Side-chain replacements in a minibinder against a bacterial HIT family hydrolase

The starting design is a 64-residue minibinder built largely from beta strands, and modelling finds no reliable way for it to sit on its target, a bacterial hydrolase of the HIT family.

Target sequence: MKRLWAPWRMAWIRGAHPAAGCVFCNARDGADDRASLVLLRGPHAFLVLNAYPYTPGHLMAVTNRHVGALGEARPEELTDALTLVQRAVSALSLEYRAEGFNVGLNQGRVAGAGIEDHLHVHVVPRWGGDHNFVTVVGDTRVLPEDLATTWERLRSRVA

Starting binder sequence: NDIEIEGFFLEESDENYYLTVRVRRNGKVFFFFLQFPKGHDPEDFTYTPEEDDDGEPWLRVKKR

Structure prediction before any mutation:
């Protein structure tokens, strides 16, 4: 019976395991940006690493205010979030040599939002080759990238 | 002192499978980013997190 991928993928796609409160509010309010993976704070939004990245360096621009609908967001919140995305794209291009990006948000669970109550814009870096991925065609040993290292690499670039 | 896999994320393109493996070791989280050309299915491999002599994590990937 092959159950290995479906349960894991479902849990991962939903993001965090059950935790108290909103993970984005907790990151916003955290006293230690390294511990909370916050890369940069603007007046109305902040950048945070995704703790469950799809690709290396996957991060999000998150509104400071806990608001889930795009139509409820204020213009200054959206402007600040996208300004932070511009800085994130530059940092990922320089530090990770990303060749492209998926930039967007999902509103509502039916559109694929894992966290539907707090707006966040995903920035998912992409490559045409095997940059930052280990190609597997047989037995191999793979070295890690930890989130603290990713945070340090990107923090200096976005600041 | 424990090392364990906490989850996987699988994505597919026309040319590759992309597998991200989340591992926790002594409270710290590490990621392994793997790609498999079509013809090499991630489900045909095993994934075992291990430590080197300095306590640094690595992932052993073996074909079943």
């Amino acid at each position: 019976m092959k159950r290995l991928w479906a349960p894991w993928r479902m849990a991962w796609i939903r993001g965090a395991h059950p935790a108290a409160g909103c993970v984005f509010c907790n990151a916003r309010d955290g006293a230690d940006d390294r511990a909370s993976l916050v890369l940069l704070r603007g007046p109305h939004a902040f950048l945070v690493l995704n703790a469950y990245p799809y690709t290396p360096g996957h991060l999000m621009a998150v509104t400071n205010r806990h608001v889930g609908a795009l139509g409820e967001a204020r213009p200054e919140e959206l402007t600040d979030a996208l300004t932070l995305v511009q800085r994130a794209v530059s940092a990922l291009s320089l530090e990770y040599r990303a060749e492209g990006f998926n930039v967007g948000l999902n509103q509502g669970r039916v559109a694929g939002a894992g966290i539907e109550d707090h707006l966040h814009v995903h920035v998912v870096p992409r490559w045409g080759g095997d940059h930052n991925f280990v190609t597997v065609v047989g037995d191999t040993r793979v070295l890690p990238e930890d989130l603290a290292t990713t945070w340090e690499r990107l923090r200096s670039r976005v600041a | 002192n424990d090392i364990e896999i906490e989850g996987f994320f699988l994505e597919e393109s026309d040319e590759n499978y992309y597998l991200t493996v989340r591992v926790r070791r002594n409270g710290k989280v590490f990621f392994f980013f793997l790609q498999f050309p079509k013809g090499h299915d991630p489900e045909d491999f095993t994934y075992t997190p291990e430590e080197d002599d300095d306590g640094e994590p690595w992932l052993r990937v073996k074909k079943r």

All structures and effects described here come from computation and interface scoring, with no experimental measurement. Each candidate is compared with the reference, the best design up to that point. Replacements are always in the binder, and the residues they touch belong to the target.

The first candidate carries P57I, in the fifth strand. With the binder unplaced, P57 has no known partner. The candidate ranks about level with the start and is not kept. Isoleucine generally suits a strand better than proline, but here the placement remains uncertain.

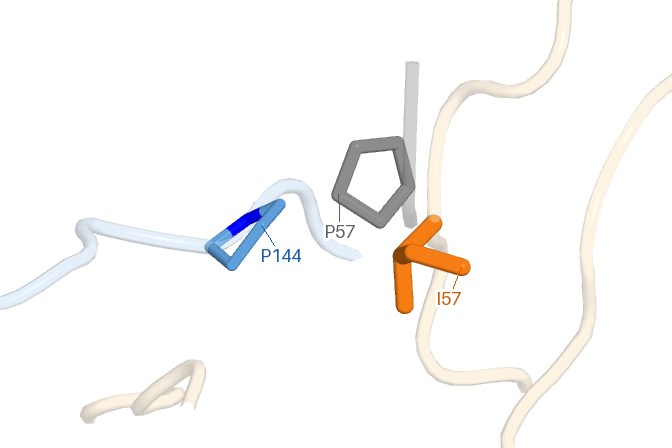
P57I near target P144, with the old side chain in gray, the new one in orange and target residues in blue. Only one of the repeated predictions is pictured each time, with dashes for its possible hydrogen bonds; the text goes by what most predictions agree on, which may be fewer bonds.

F30Y adds a hydroxyl to a third-strand ring whose contacts are likewise undefined. This candidate ranks better and becomes the reference. The binder now has a credible pose, with Y30 against target P144 and D146. Tyrosine may suit this spot because its ring can rest on proline while its polar tip tolerates a neighboring acid.

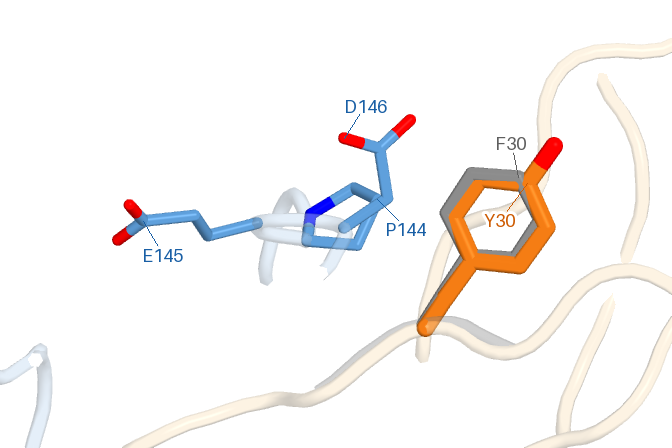
F30Y with target P144, E145 and D146.

H40S shortens a loop residue that rests on target V137. The replacement is predicted to impair binding and is dropped. The pose becomes uncertain again, perhaps because serine is too small to cover the valine as the histidine ring does.

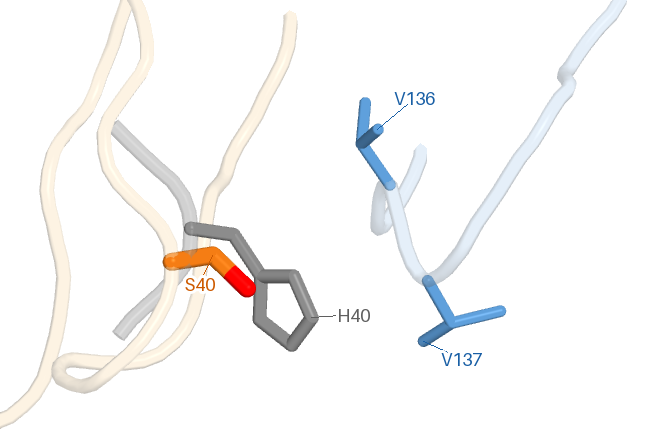
H40S with target V136 and V137.

The next candidate combines F8Y, F33Y and L59V. In the first strand, F8 grazes target R9. In the third, F33 lies against target P53, T55, P56 and F133 and shares a backbone hydrogen bond with V134, while L59 in the fifth strand bonds to the backbone of target V142. The candidate ranks far worse and is discarded. It has no dependable pose, so contacts cannot show which replacement is responsible.

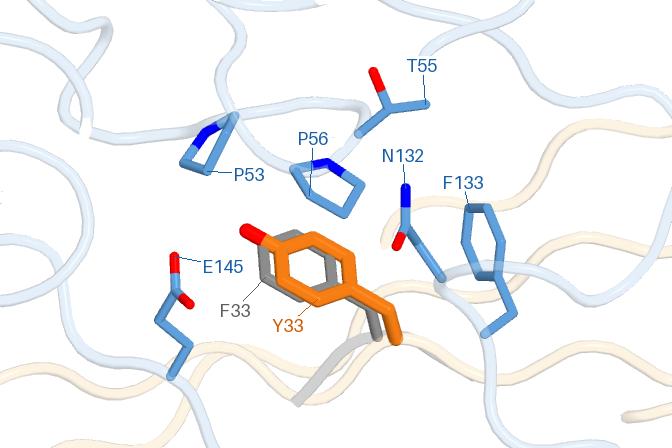
F33Y with target P53, T55, P56 and F133.

F33Y and L59V are then tested without F8Y, altering the same ring beside target P56 and the same backbone partner of V142. The pair is inferior by the score and is not kept, and the pose is again unresolved. The loss is smaller, suggesting that F8Y adds to the damage in that combination, but the other two replacements remain unseparated.

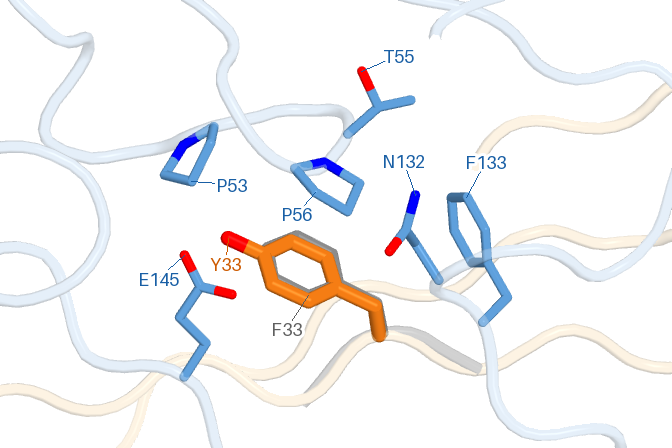
F33Y with target P53, P56, N132 and F133.

E11L, Q35M and W58Y come together. E11 forms a salt bridge with target R126, and W58 leans on target R141. Q35 lies across target D130, F133 and T135, hydrogen bonding to T135 and to the backbone of V134 and V136. The modelled interaction gets much stronger, and all three replacements enter the reference.

L11 gives up the salt bridge and only brushes target R3, L4, Y54 and T55, while Y58 stays on R141. M35 loses the bond to T135 but retains the packing and backbone bonds. Elsewhere, binder E12 pairs with target R3, and binder Y18 bonds to the backbone of target G129. Methionine's flexible, nonpolar chain plausibly fits well beside target F133, although no single replacement can be given the credit.

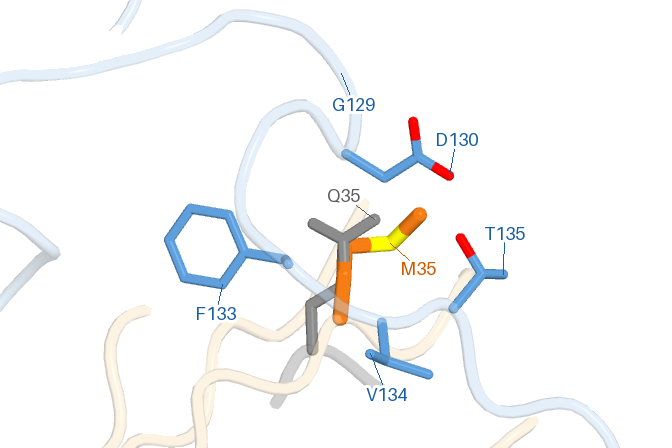
Q35M with target D130, F133, V134 and T135.

F36E and F45S change two rings that touch target V136, with F45 in the fourth strand also covering G138. This candidate is far inferior by the score and is set aside. No clear pose survives. A charged group and a small polar one are probably poor substitutes for rings on such a nonpolar patch.

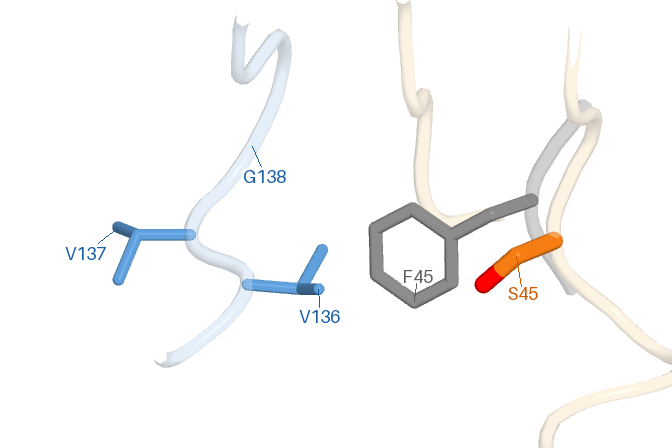
F45S with target V136, V137 and G138.

F36L alters the same contact with target V136, and the accompanying K62Y changes a lysine lying against target D139. The pair is predicted to impair binding severely and is not retained. L36 hardly reaches V136, while Y62 still touches D139. Binder M35, F45 and V61 lose their packing on target F133, G138 and T140, respectively. New contacts from binder F45 to target V137, Y58 to R141 and R60 to D139 do not make up for this. A smaller side chain at 36 and the loss of a positive charge near D139 could both contribute.

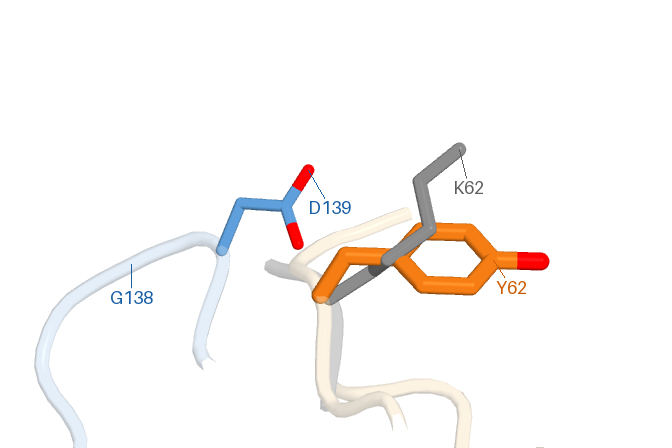
K62Y with target G138 and D139.

Another candidate brings R22F, F45E and V61Y. In the second strand, R22 bonds to the backbone of target A51 and rests on Y52. F45 covers target V136 and G138, and V61 both touches target T140 and pairs with its backbone. The result ranks far worse, so the reference stands. With no trustworthy pose, the cause is open: phenylalanine cannot make arginine's hydrogen bond, glutamate brings charge to a nonpolar patch, and tyrosine may crowd the space that valine fills.

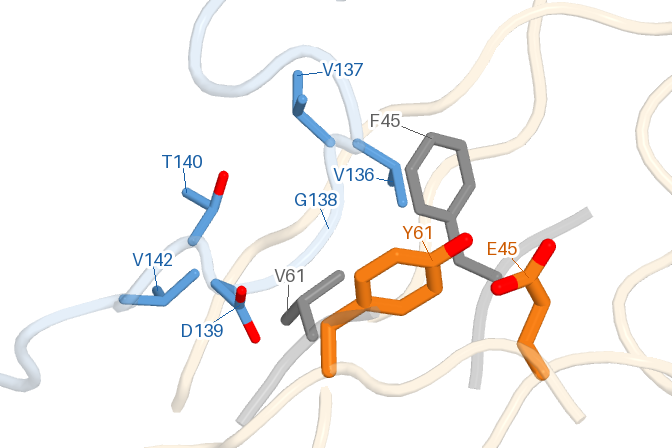
V61Y and F45E with target V136, G138, D139 and T140.

F33Y is next paired with P57L. F33 sits on target P53, T55, P56 and F133, and P57 lightly touches target L143 and P144. The pair is superior by the score and is carried forward. Y33 keeps the old contacts, including the backbone bond to V134, except for P53, and L57 touches its neighbors as lightly as proline does. Binder N16 gains a bond to the backbone of target G128, while binder R60 comes near the like charge of target R141.

These shifts do not clearly explain the gain. Tyrosine at 33 is evidently acceptable here, so the earlier losses may reflect L59V or the different surrounding sequence.

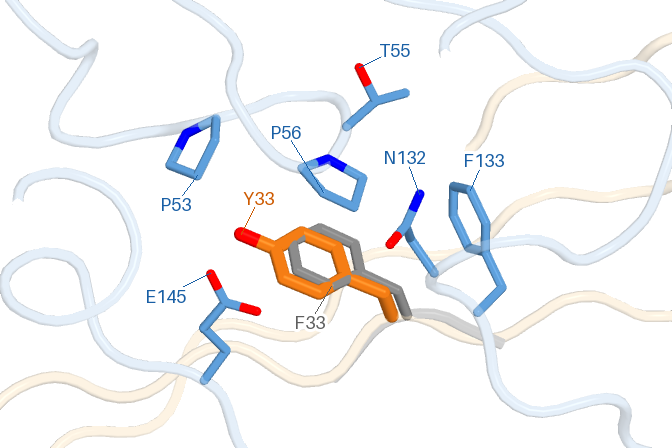
F33Y with target T55, P56, N132 and F133.

Y17F, F32K and R60G follow. Y17 has no lasting target contact, F32 lies on target V142, L143 and P144, and R60 sits close to target R141. The modelled interaction gets much weaker, and the candidate is dropped. Its placement is uncertain. Any relief of charge repulsion may be outweighed by putting lysine on a hydrophobic surface and flexible glycine in a strand.

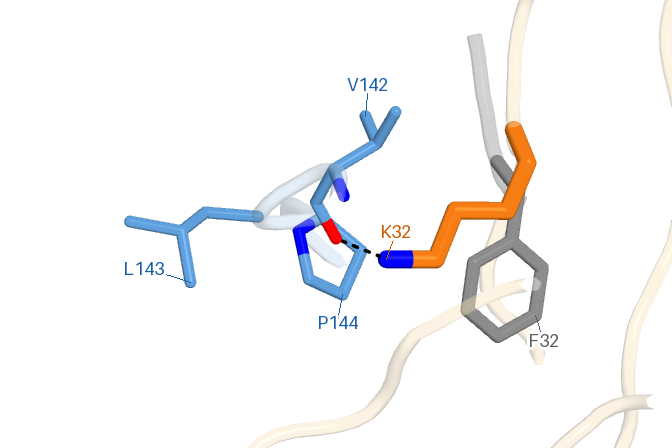
F32K with target V142, L143 and P144.

The next set is E12N, Y18E and F31Q. In the current reference, E12 just reaches target R126. Y18 rests on target F133 and bonds to the backbone of W127 and G129, while F31 touches target P53 and L147 and pairs with the backbone of E145. The set ranks far worse and is not adopted.

N12 grazes target W5 and R126. E18 stays on F133 and gains a salt bridge to R126, but loses its bonds to the target backbone. Q31 touches and hydrogen bonds to P53 while letting go of L147 and E145. Binder R22 also loses its bond to target A51, and binder E43 picks up target M1. The new polar contacts apparently cannot replace what the two rings provide.

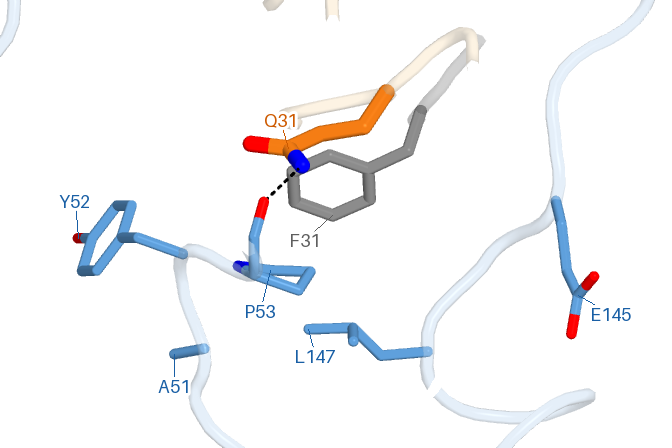
F31Q with target P53, E145 and L147.

L11D, Y33F and M35E are tested together. L11 now rests on target R126, Y33 on target T55, P56 and F133, and M35 on target D130, F133 and T135. This combination is predicted to impair binding greatly and is left behind. The model cannot settle on a pose. Repulsion between binder E35 and target D130 is one possible cause, though it is not isolated.

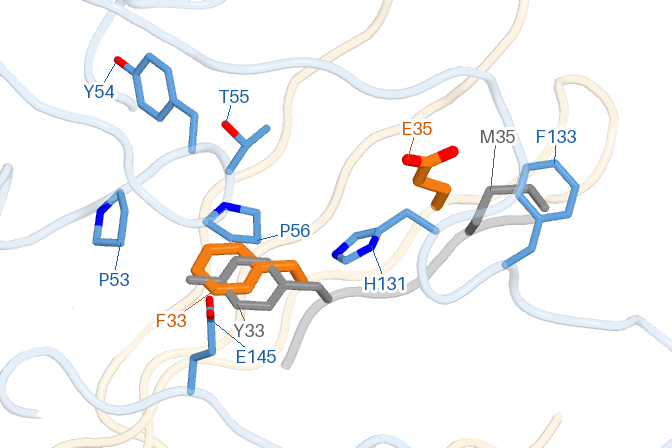
Y33F and M35E with target P53, T55, P56 and F133.

E15K reverses a charge in a loop with no persistent target contact, and Y58E replaces the ring on target R141. The ranking is essentially unchanged, and the reference stays. K15 finds no steady partner, while E58 both touches R141 and forms a salt bridge with it. The charge pair may simply offset the loss of the ring.

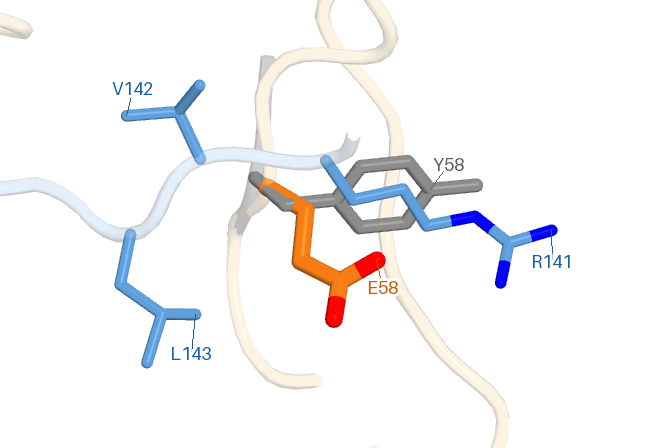
Y58E with target R141, V142 and L143.

E6P, E12L and M35I make up the next candidate. E6 has no regular target partner, E12 brushes target R126, and M35 spans target D130, F133 and T135. By the score the candidate is far inferior, and it is discarded. No reliable pose remains. Proline may disrupt the first strand, and branched isoleucine may fit less well than methionine, but their effects cannot be told apart.

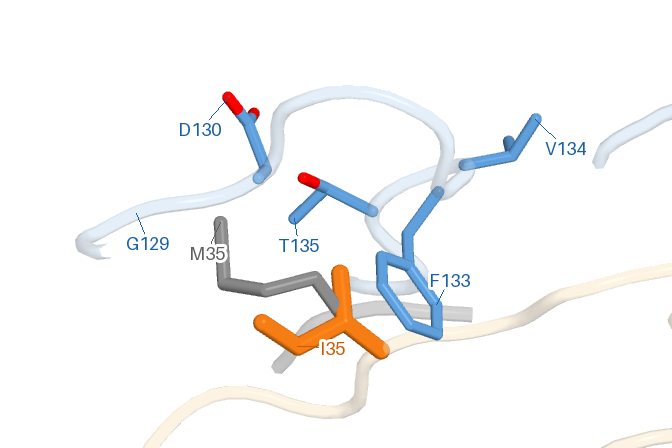
M35I with target D130, F133 and T135.

Y33F is then combined with M35K, changing the ring beside target P56 and the methionine across target D130, F133 and T135. The modelled interaction becomes far weaker, and neither replacement is kept. F33 regains target P53. K35 keeps its packing on F133 and T135 and its backbone pairing, and adds a salt bridge to D130 and a bond to the backbone of G129. However, binder N16 and Y18 lose their bonds to target G128 and G129. Lysine may disturb this loop or be costly to shield from water, and the missing hydroxyl at 33 may also matter.

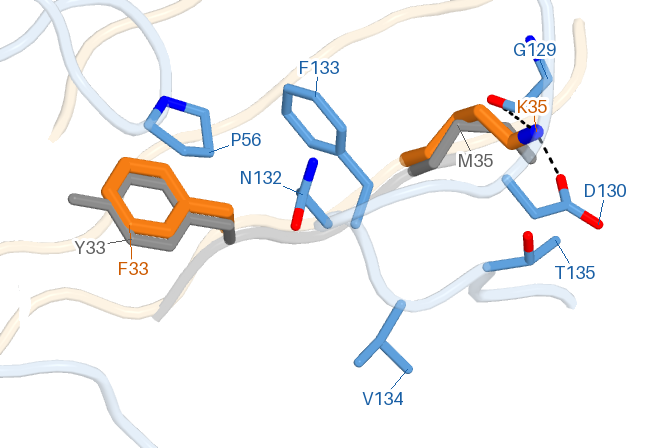
Y33F and M35K with target P56, G129, D130 and F133.

F8Y is tried alone, at the ring that skims target R9. Predicted binding stays about the same, and the replacement is not carried forward. Y8 rests on target W5, while binder N16 loses its bond to target G128, a trade that may roughly balance.

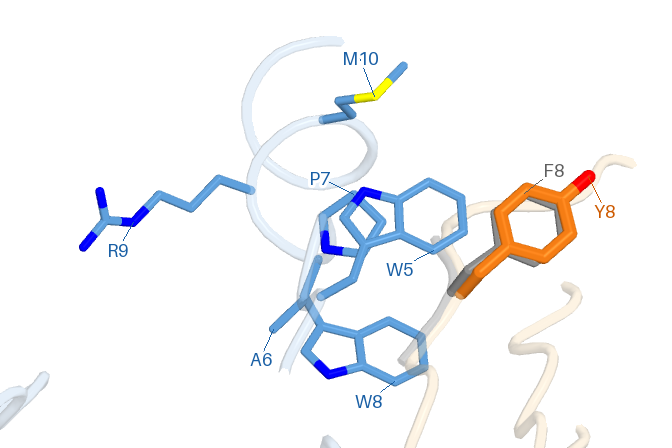
F8Y with target W5, W8 and R9.

V29P changes a third-strand residue in slight contact with target D146. It is predicted to improve binding and joins the reference. P29 lightly touches both D146 and L147. So small a change in contacts explains little, though proline may stiffen the backbone leading into binder Y30 and F31.

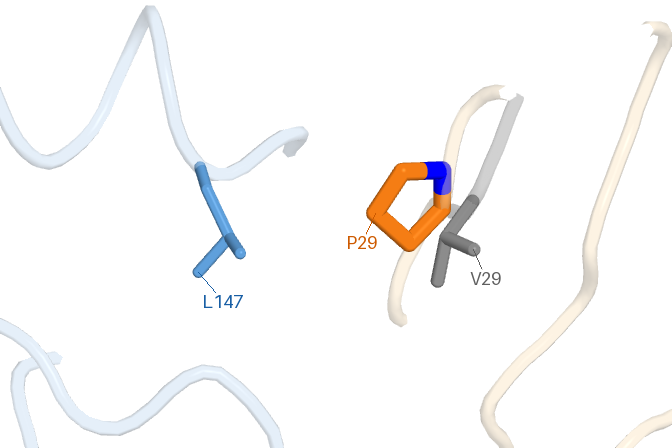
V29P with target L147.

This candidate is the best overall. It carries E11L, V29P, F30Y, F33Y, Q35M, P57L and W58Y, ranks far better than the start and has a confidently predicted interface.

Final binder sequence: NDIEIEGFFLLESDENYYLTVRVRRNGKPYFFYLMFPKGHDPEDFTYTPEEDDDGELYLRVKKR

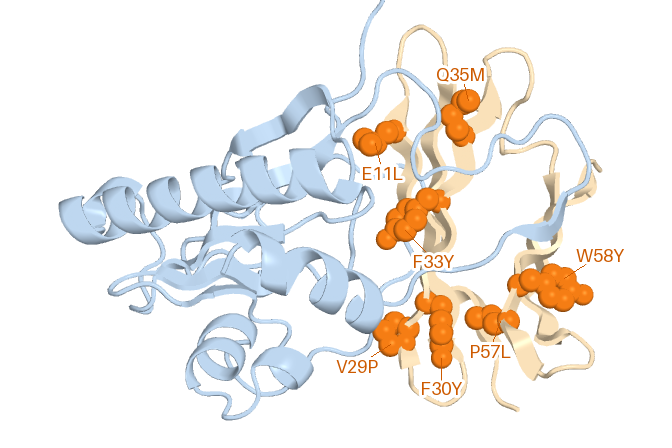
The whole final complex, with the target in pale blue, the binder in pale orange and side chains that differ from the start as orange spheres.

Against this target, the predictions favor a binder that pairs backbone to backbone with the stretch from V134 to E145. Binder positions 31, 33 and 35 bond to target E145, V134 and V136, and positions 59, 61 and 63 to target V142, T140 and D139.

The favored side chains along this interface are mostly aromatic or nonpolar. Tyrosine at 30 is the one such choice supported by a single replacement, and proline at 29 also helps on its own. The best design has rings at 31 to 33 covering the target's prolines and nearby hydrophobic residues, and methionine at 35 beside target F133. Binder F36, H40 and F45 cover target V136 to G138, while binder Y18 and R22 reach the target backbone at G129 and A51. Position 58 appears to accept either a ring or an acid against target R141.

The predictions argue against shrinking H40 to serine and, with less certainty because the replacements come in groups, against small or polar substitutes for the interface rings, a charge at 35, or valine at 59. In these models, an added salt bridge is no reason to give up close packing or hydrogen bonds to the target backbone.